# Substitutions in a nanobody against a Dyadobacter DUF5640 protein

The target is a DUF5640 domain-containing protein from Dyadobacter.

Target sequence: MKQILIILLGFFIISCSGNSQGDSVKNKYVGEWDKVKGKASTLTIYEENDGLFLKYSKGDKYPLKFEKEGNYYSAVTGFGATPLLIENNVLEINGTKYQKR

Starting nanobody, numbered sequentially along the chain: EVQLVESGGGLVQPGGSLRLSCAASGSLSDVIAMAWYRQAPGKGRELVAGITSGGSTKYADSVKGRFTISRDNAKNTLYLQMNSLRPEDTAVYYCAFIKINYKRASVTTYWGQGTLVTVSS

Folding the sequences together gives this model.
């Protein structure tokens, strides 16, 4: 009990000294996402090296670009940036909604 | 670098058909999408049709059902079959190949010189 609390306080102190804003936004995105309605479909948002990426289960990989103005990520596609909008843990891409697994 | 050469434009009557071709050469690695754009006099350049490296297509609403984008990977050639042509389809048509840079999360678009399509009675 006492040892676990001391370790947790130590981790919090170390964590508080780090940069958390960028990590906080990324954490909303990273994970596996299941389509909410219609035919089942999944996508994965993951961190690789210094970048964040989107991969559809049966599709291409896309790098994500941070949009400072609105504090969100967009997928960089061949036809422009596609906003990845999260509200209440629901990811919306071009009108399609996904729930984090 | 990517070099693109369009061909197949010309003068055609309303209701007619044309097939545009775009031959690509150079470094074609990381091409994620290919597209046809058009620009009418006094207007901005607009997307007509696109195809991803995975084969997904998209079309402007004004050309759906009349135009078909396709490619021949063996010849590195992009096509646009244009049927039921209308005067409002008159424009310079541009081929575009889009390369993606995964590290920079950015794209570079390579353009052809354009081929003129005139639809006039």
């Amino acid at each position: 009990m006492k040892q676990i609390l001391i370790i947790l306080l130590g981790f919090f102190i170390i964590s508080c000294s780090g940069n958390s804003q960028g990590d906080s936004v990324k954490n909303k995105y990273v994970g596996e996402w299941d389509k909410v309605k219609g035919k089942a479909s999944t996508l994965t948002i993951y961190e690789e090296n210094d970048g964040l990426f989107l991969k559809y289960s049966k599709g291409d990989k896309y790098p994500l670009k941070f949009e400072k103005e609105g504090n969100y990520y967009s997928a960089v596609t061949g036809f422009g940036a596609t906003p990845l909008l999260i509200e209440n843990n629901v990811l919306e891409i071009n009108g399609t909604k996904y729930q984090k697994r | 670098e990517v070099q693109l050469v369009e061909s197949g434009g010309g003068l055609v009557q309303p209701g007619g058909s044309l097939r545009l071709s775009c031959a690509a050469s150079g470094s074609l690695s990381d091409v994620i999408a290919m597209a046809w754009y058009r620009q009418a006099p006094g207007k901005g350049r607009e997307l007509v049709a696109g195809i991803t490296s995975g084969g997904s297509t998209k079309y402007a609403d004004s050309v759906k059902g009349r135009f078909t984008i396709s490619r021949d990977n063996a010849k590195n050639t992009l096509y646009l079959q244009m049927n039921s042509l209308r005067p409002e389809d008159t424009a310079v048509y541009y081929c575009a190949f889009i390369k993606i840079n995964y590290k920079r999360a950015s794209v570079t678009t390579y353009w052809g010189q354009g081929t003129l399509v005139t639809v006039s009675s």

All structures and binding effects described here are computed predictions, not measurements.

## G55L and I98E

Combining G55L in CDR2 with I98E in CDR3 is predicted to impair binding, so the starting design remains the running best. Binder Gly55 has no steady contact, while Ile98 rests against target Gly78. Glutamate may be costly to bury where no positive charge compensates, but the mutant has no reliable pose, and the two effects cannot be separated.

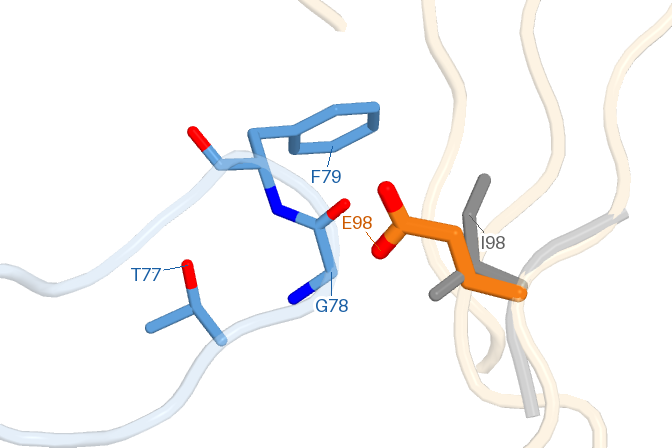
I98E on the earlier pose, with the old side chain gray, the new one orange, and target Thr77, Gly78 and Phe79 blue. Each close-up shows one of several predicted models, with close polar atoms joined by dashes; the text follows the consensus of the predictions, so the two can differ.

## G54D and I100V

The G54D and I100V mutant comes out far behind in the prediction. In the starting binder, Gly54 grazes target Asp60, and Ile100 lies against target Pro63 and Val76. Valine is one carbon smaller and may fill that nonpolar patch less well, though the modelled complex is too uncertain to show it.

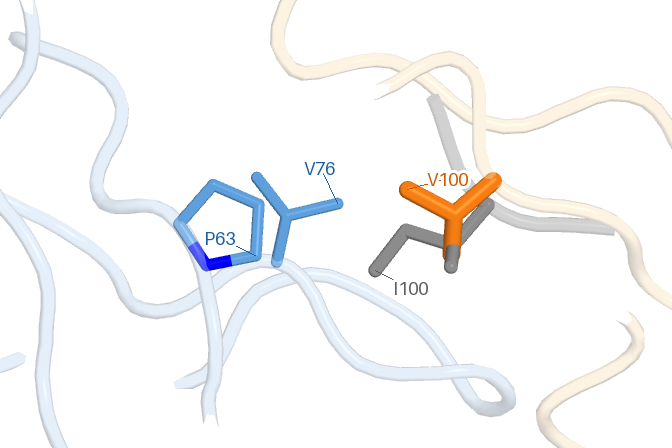
I100V overlaid on the earlier pose, beside target Pro63 and Val76.

## G54D and G55L

Together, G54D and G55L are predicted to improve binding greatly, and this mutant becomes the running best. Where the CDR2 glycines offered almost nothing, Asp54 now meets target Tyr56, Gly59 and Tyr62. It hydrogen-bonds to Tyr62 through both side chain and backbone, and also to the backbone of target Asp60, despite the nearby like charge. Binder Leu55 covers target Tyr56 and Tyr62 and makes a backbone hydrogen bond to target Asn94.

The pose shifts, bringing binder Ala33 onto target Thr77 and binder Ala35 and Leu47 onto target Phe79, while CDR3 gives up some contacts. Each substitution has already appeared in a losing pair, which suggests that either they need each other or their CDR3 partners caused those losses.

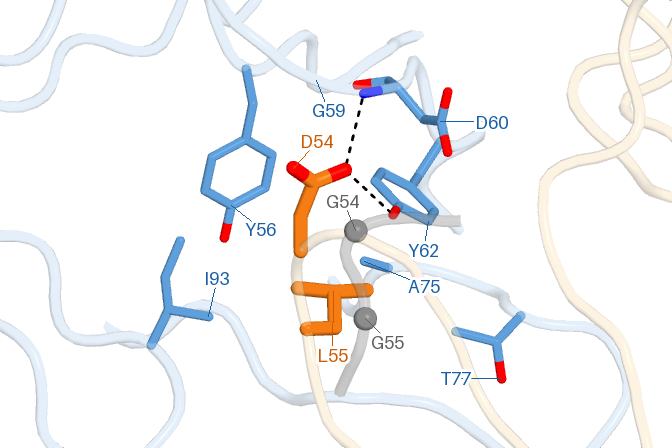
G54D and G55L, with the old binder laid onto the new pose, near target Tyr56, Gly59, Asp60 and Tyr62.

## I32Y and V107M

I32Y with V107M underperforms the new running best by a wide margin in silico. Binder Ile32 in CDR1 touches target Tyr62, and binder Val107 in CDR3 sits on target Pro63 and Val76. Both replacements are larger, so crowding is plausible, but no dependable pose emerges to locate it.

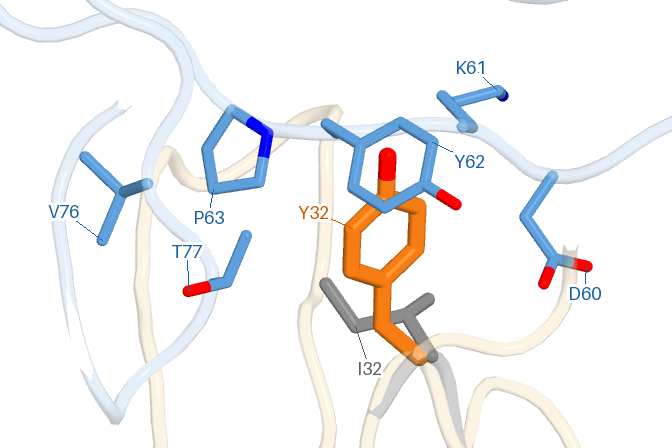
I32Y on the earlier pose, among target residues including Asp60, Tyr62 and Thr77.

## K58F and I100N

For K58F plus I100N, the predicted effect is strongly negative. Binder Lys58 leans on target Phe79, and binder Ile100 now spans target Phe53, Lys61, Tyr62 and Pro63. Asparagine would put a polar amide on a largely hydrophobic surface. That is a reasonable suspect, although the mutant cannot be placed with confidence and K58F may contribute.

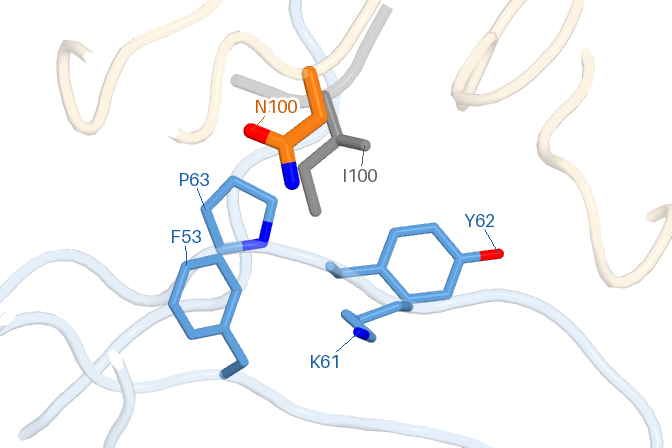
I100N on the earlier pose, facing target Phe53, Lys61, Tyr62 and Pro63.

## I32F

I32F alone is predicted to impair binding severely. The ring keeps isoleucine's contact with target Tyr62 and adds Asp60 and Thr77. However, the pose moves: binder Thr52 loses target Tyr62 and Thr77, and binder Ala33 also loses Thr77. The larger side chain seems to gain its contacts at its neighbours' expense.

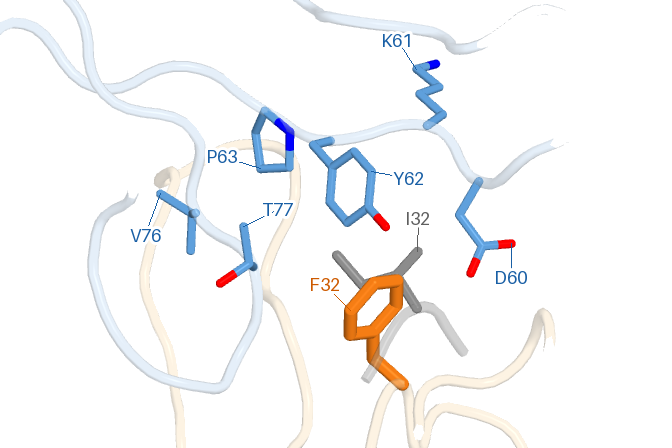
I32F with nearby target residues, including Asp60, Tyr62 and Thr77.

## M34I and K103S

The prediction puts M34I with K103S far behind the running best. Binder Met34 only brushes target Phe79, as binder Lys103 does target Asn49, and the mutant has no trustworthy pose. Such marginal contacts do not explain a loss this large.

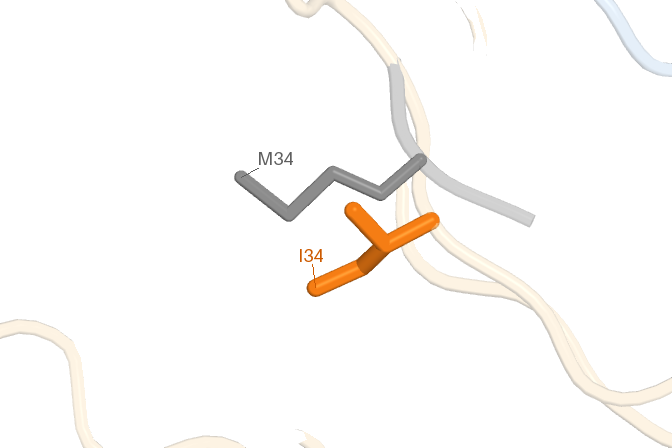
M34I, with no target residue close enough to be drawn.

## I51F and D54V

Pairing I51F with D54V has a large negative predicted effect. Binder Ile51 hardly reaches target Phe79, whereas binder Asp54 hydrogen-bonds to target Tyr62 and the Asp60 backbone. Valine's side chain cannot make such bonds, and phenylalanine could disturb the base of CDR2. With the binding mode unresolved, either could be responsible.

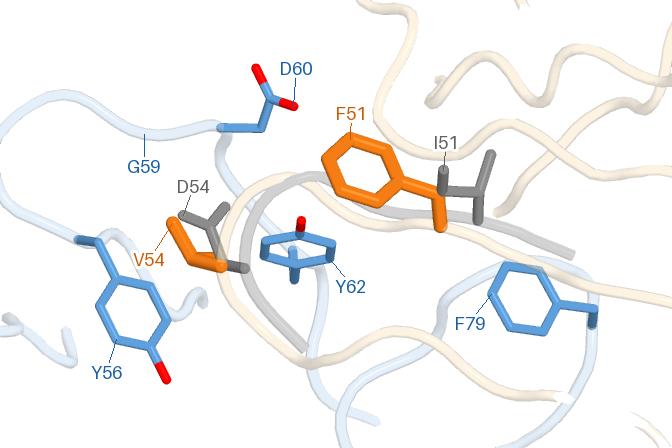
D54V and I51F with target Tyr56, Gly59, Asp60, Tyr62 and Phe79.

## L55Y

L55Y heavily underperforms in silico. Binder Leu55 engages target Tyr56, Tyr62 and Asn94, but tyrosine holds no steady contact. The pose shifts, with CDR3 regaining contacts at target Lys61 and Pro63 while binder Thr52 loses target Tyr62 and Thr77. An aromatic patch does not necessarily welcome another ring, and leucine's compact shape probably fits this one better.

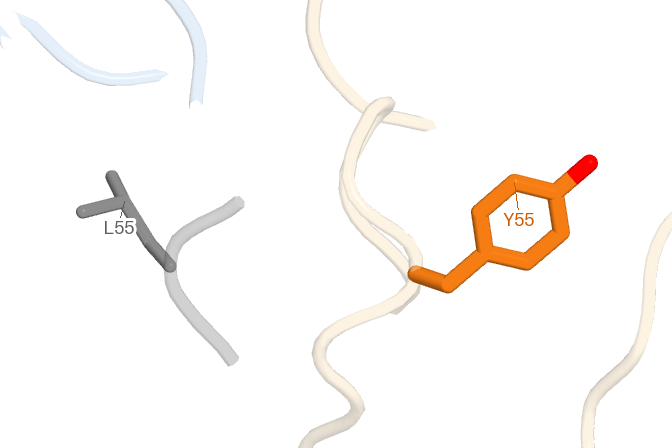
L55Y, with the old binder laid onto the new pose and no target residue near enough to draw.

## A33V and G50F

A33V together with G50F is predicted to impair binding sharply. Binder Ala33 fits against target Thr77 and Phe79, and binder Gly50 lies at the edge of that same ring. These small residues may leave room for Phe79 that larger ones would take away. This remains an inference, since the mutant finds no convincing placement.

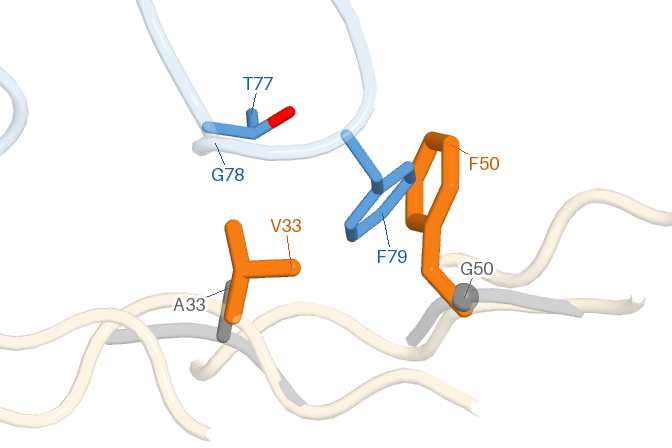
A33V and G50F on the earlier pose, beside target Thr77, Gly78 and Phe79.

## A105L and V107I

The A105L and V107I mutant comes out behind in the prediction. Binder Ala105 touches target Gly51 and Phe53; leucine keeps Phe53 and reaches target Leu8, adding a hydrogen bond between their backbones. Binder residue 107 leaves target Pro63 and Val76 for Gly78.

In the shifted pose, binder Ile100 also loses target Phe53 and Lys61. The new contact with the target's hydrophobic N-terminal stretch apparently does not repay the disrupted CDR3 packing.

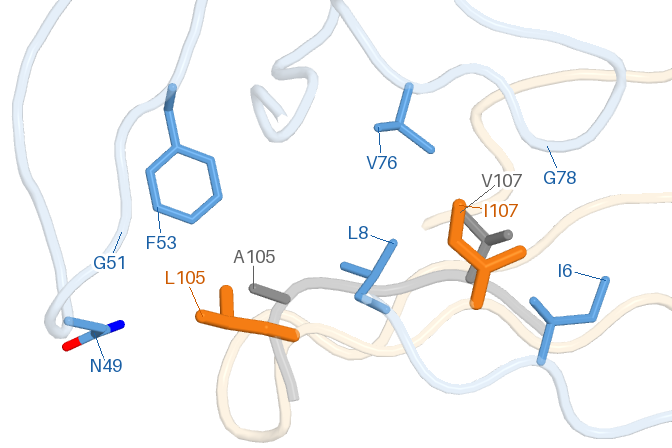
A105L and V107I, with the old binder laid onto the new pose, near target Leu8, Gly51, Phe53, Val76 and Gly78.

## A33N and Y102F

With A33N and Y102F, the predicted effect is strongly negative. Binder Asn33 keeps alanine's contact with target Phe79 and hydrogen-bonds to target Tyr62 and the Thr77 backbone. Binder Phe102 keeps target Phe53 and Lys61 and adds Tyr62 and Pro63.

Yet binder Thr52 loses target Tyr62 and Thr77, and binder Asp54 loses its backbone hydrogen bond to Tyr62. Asn33 may compete with CDR2 for that tyrosine, although neither substitution is tested alone.

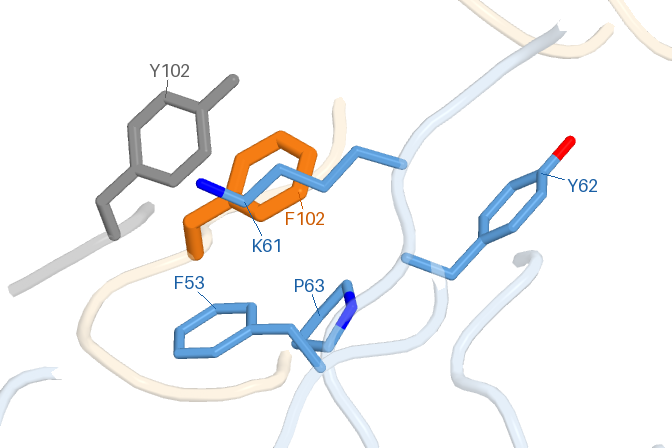
Y102F against target Phe53, Lys61, Tyr62 and Pro63.

## I32L

I32L falls far behind in the prediction. Binder Ile32 rests on target Tyr62, whereas the leucine mutant has no well-defined pose. The two side chains match in size and differ in branching. Taken with the phenylalanine result, this suggests that the position needs isoleucine's shape as well as its hydrophobicity.

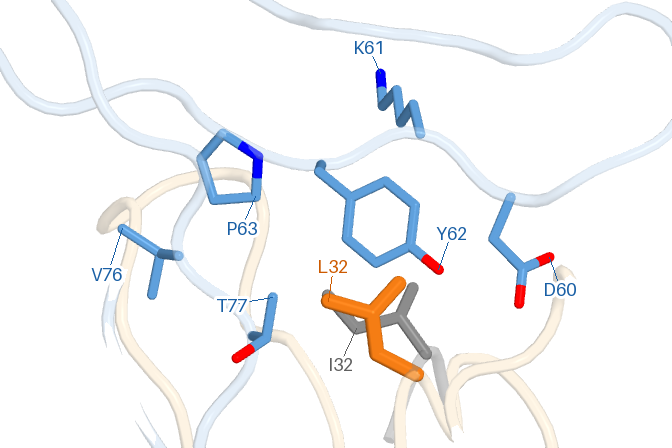
I32L beside target residues including Asp60, Tyr62 and Pro63.

## L55M

L55M is predicted to impair binding greatly. Methionine holds none of leucine's contacts with target Tyr56, Tyr62 and Asn94. Binder Ile32 gains target Thr77, but binder Ala33 and Thr52 lose it, and Thr52 also leaves target Tyr62. The same losses accompany L55Y, so leucine may help seat the surrounding interface.

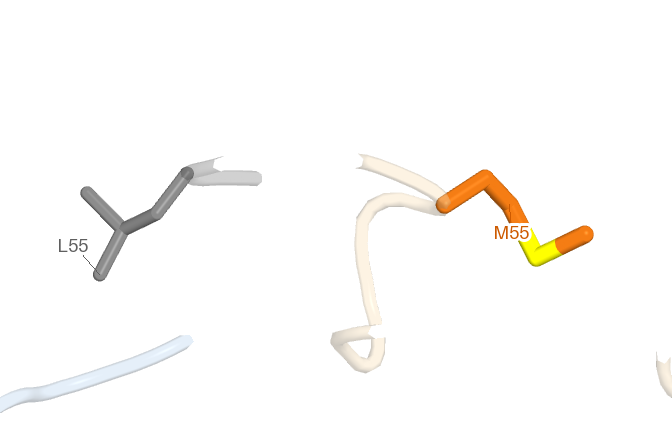
L55M, with the old binder overlaid on the new pose and no target residue within drawing range.

## Y102E

Y102E strongly outperforms the running best in silico and is carried forward with G54D and G55L. Binder Tyr102 lies against target Phe53 and Lys61. Glutamate gives up Phe53 but stays on Lys61 and forms a salt bridge with it, which presumably outweighs repulsion from nearby target Glu48.

Elsewhere, binder Ile32 reaches target Asp60, binder Leu55 reaches target Thr82, and binder Ser56 hydrogen-bonds to target Asn94. Binder Ala105 loses target Gly51.

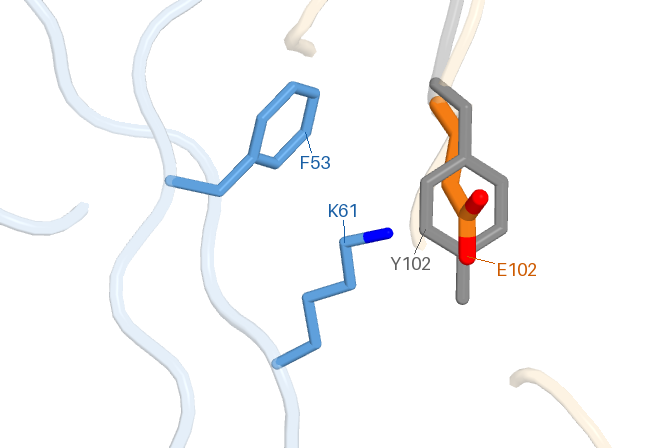
Y102E with target Phe53 and Lys61.

## G50A and A105R

The predicted effect of G50A with A105R is large and negative. Binder Gly50 skims target Phe79, and binder Ala105 sits on target Phe53. Even a methyl group might crowd Phe79, or arginine might be too bulky despite the acidic target residues nearby. No reliable pose is available to distinguish these explanations.

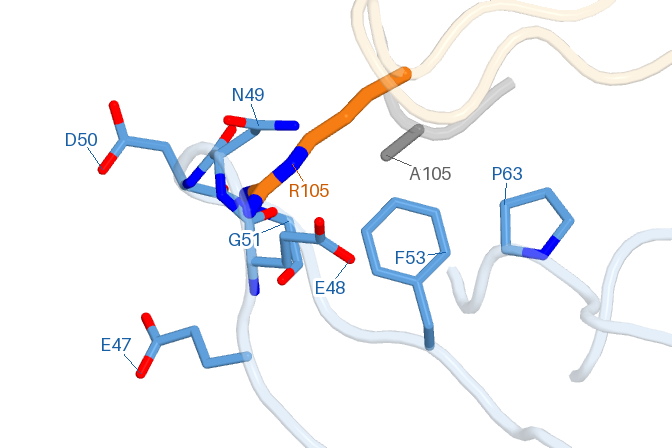
A105R on the earlier pose, near target Glu47, Glu48, Asp50 and Phe53.

## The final design and what the target favors

The best design overall carries G54D, G55L and Y102E. It comes out far ahead of the start in the prediction, with a confidently modelled interface.

Final sequence: EVQLVESGGGLVQPGGSLRLSCAASGSLSDVIAMAWYRQAPGKGRELVAGITSDLSTKYADSVKGRFTISRDNAKNTLYLQMNSLRPEDTAVYYCAFIKINEKRASVTTYWGQGTLVTVSS

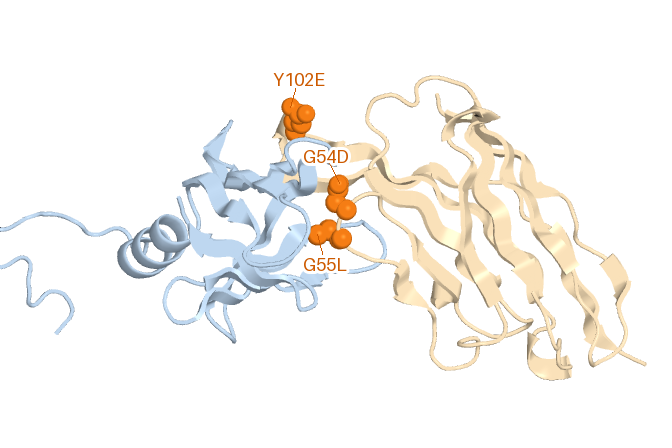
The whole final complex, with the target pale blue, the binder pale orange and the substituted side chains as orange spheres.

The predictions favor a binder that surrounds target Tyr62 with Ile32, Thr52, a hydrogen-bonding Asp54 and a closely fitted Leu55. In CDR3, they favor glutamate at 102 opposite target Lys61. They also support keeping the aliphatic Ile98, Ile100, Ala105 and Val107 against target Phe53, Pro63, Val76 and Gly78, and keeping binder Ala33 and Gly50 small beside target Phe79, though the evidence for these positions comes only from paired substitutions.

On these predictions, avoid aromatic rings at binder positions 32 and 55, and distrust even conservative swaps there. Be wary, too, of extra contacts that come with pulling binder Thr52 away from target Tyr62 and Thr77, because every mutant modelled with that loss comes out far behind.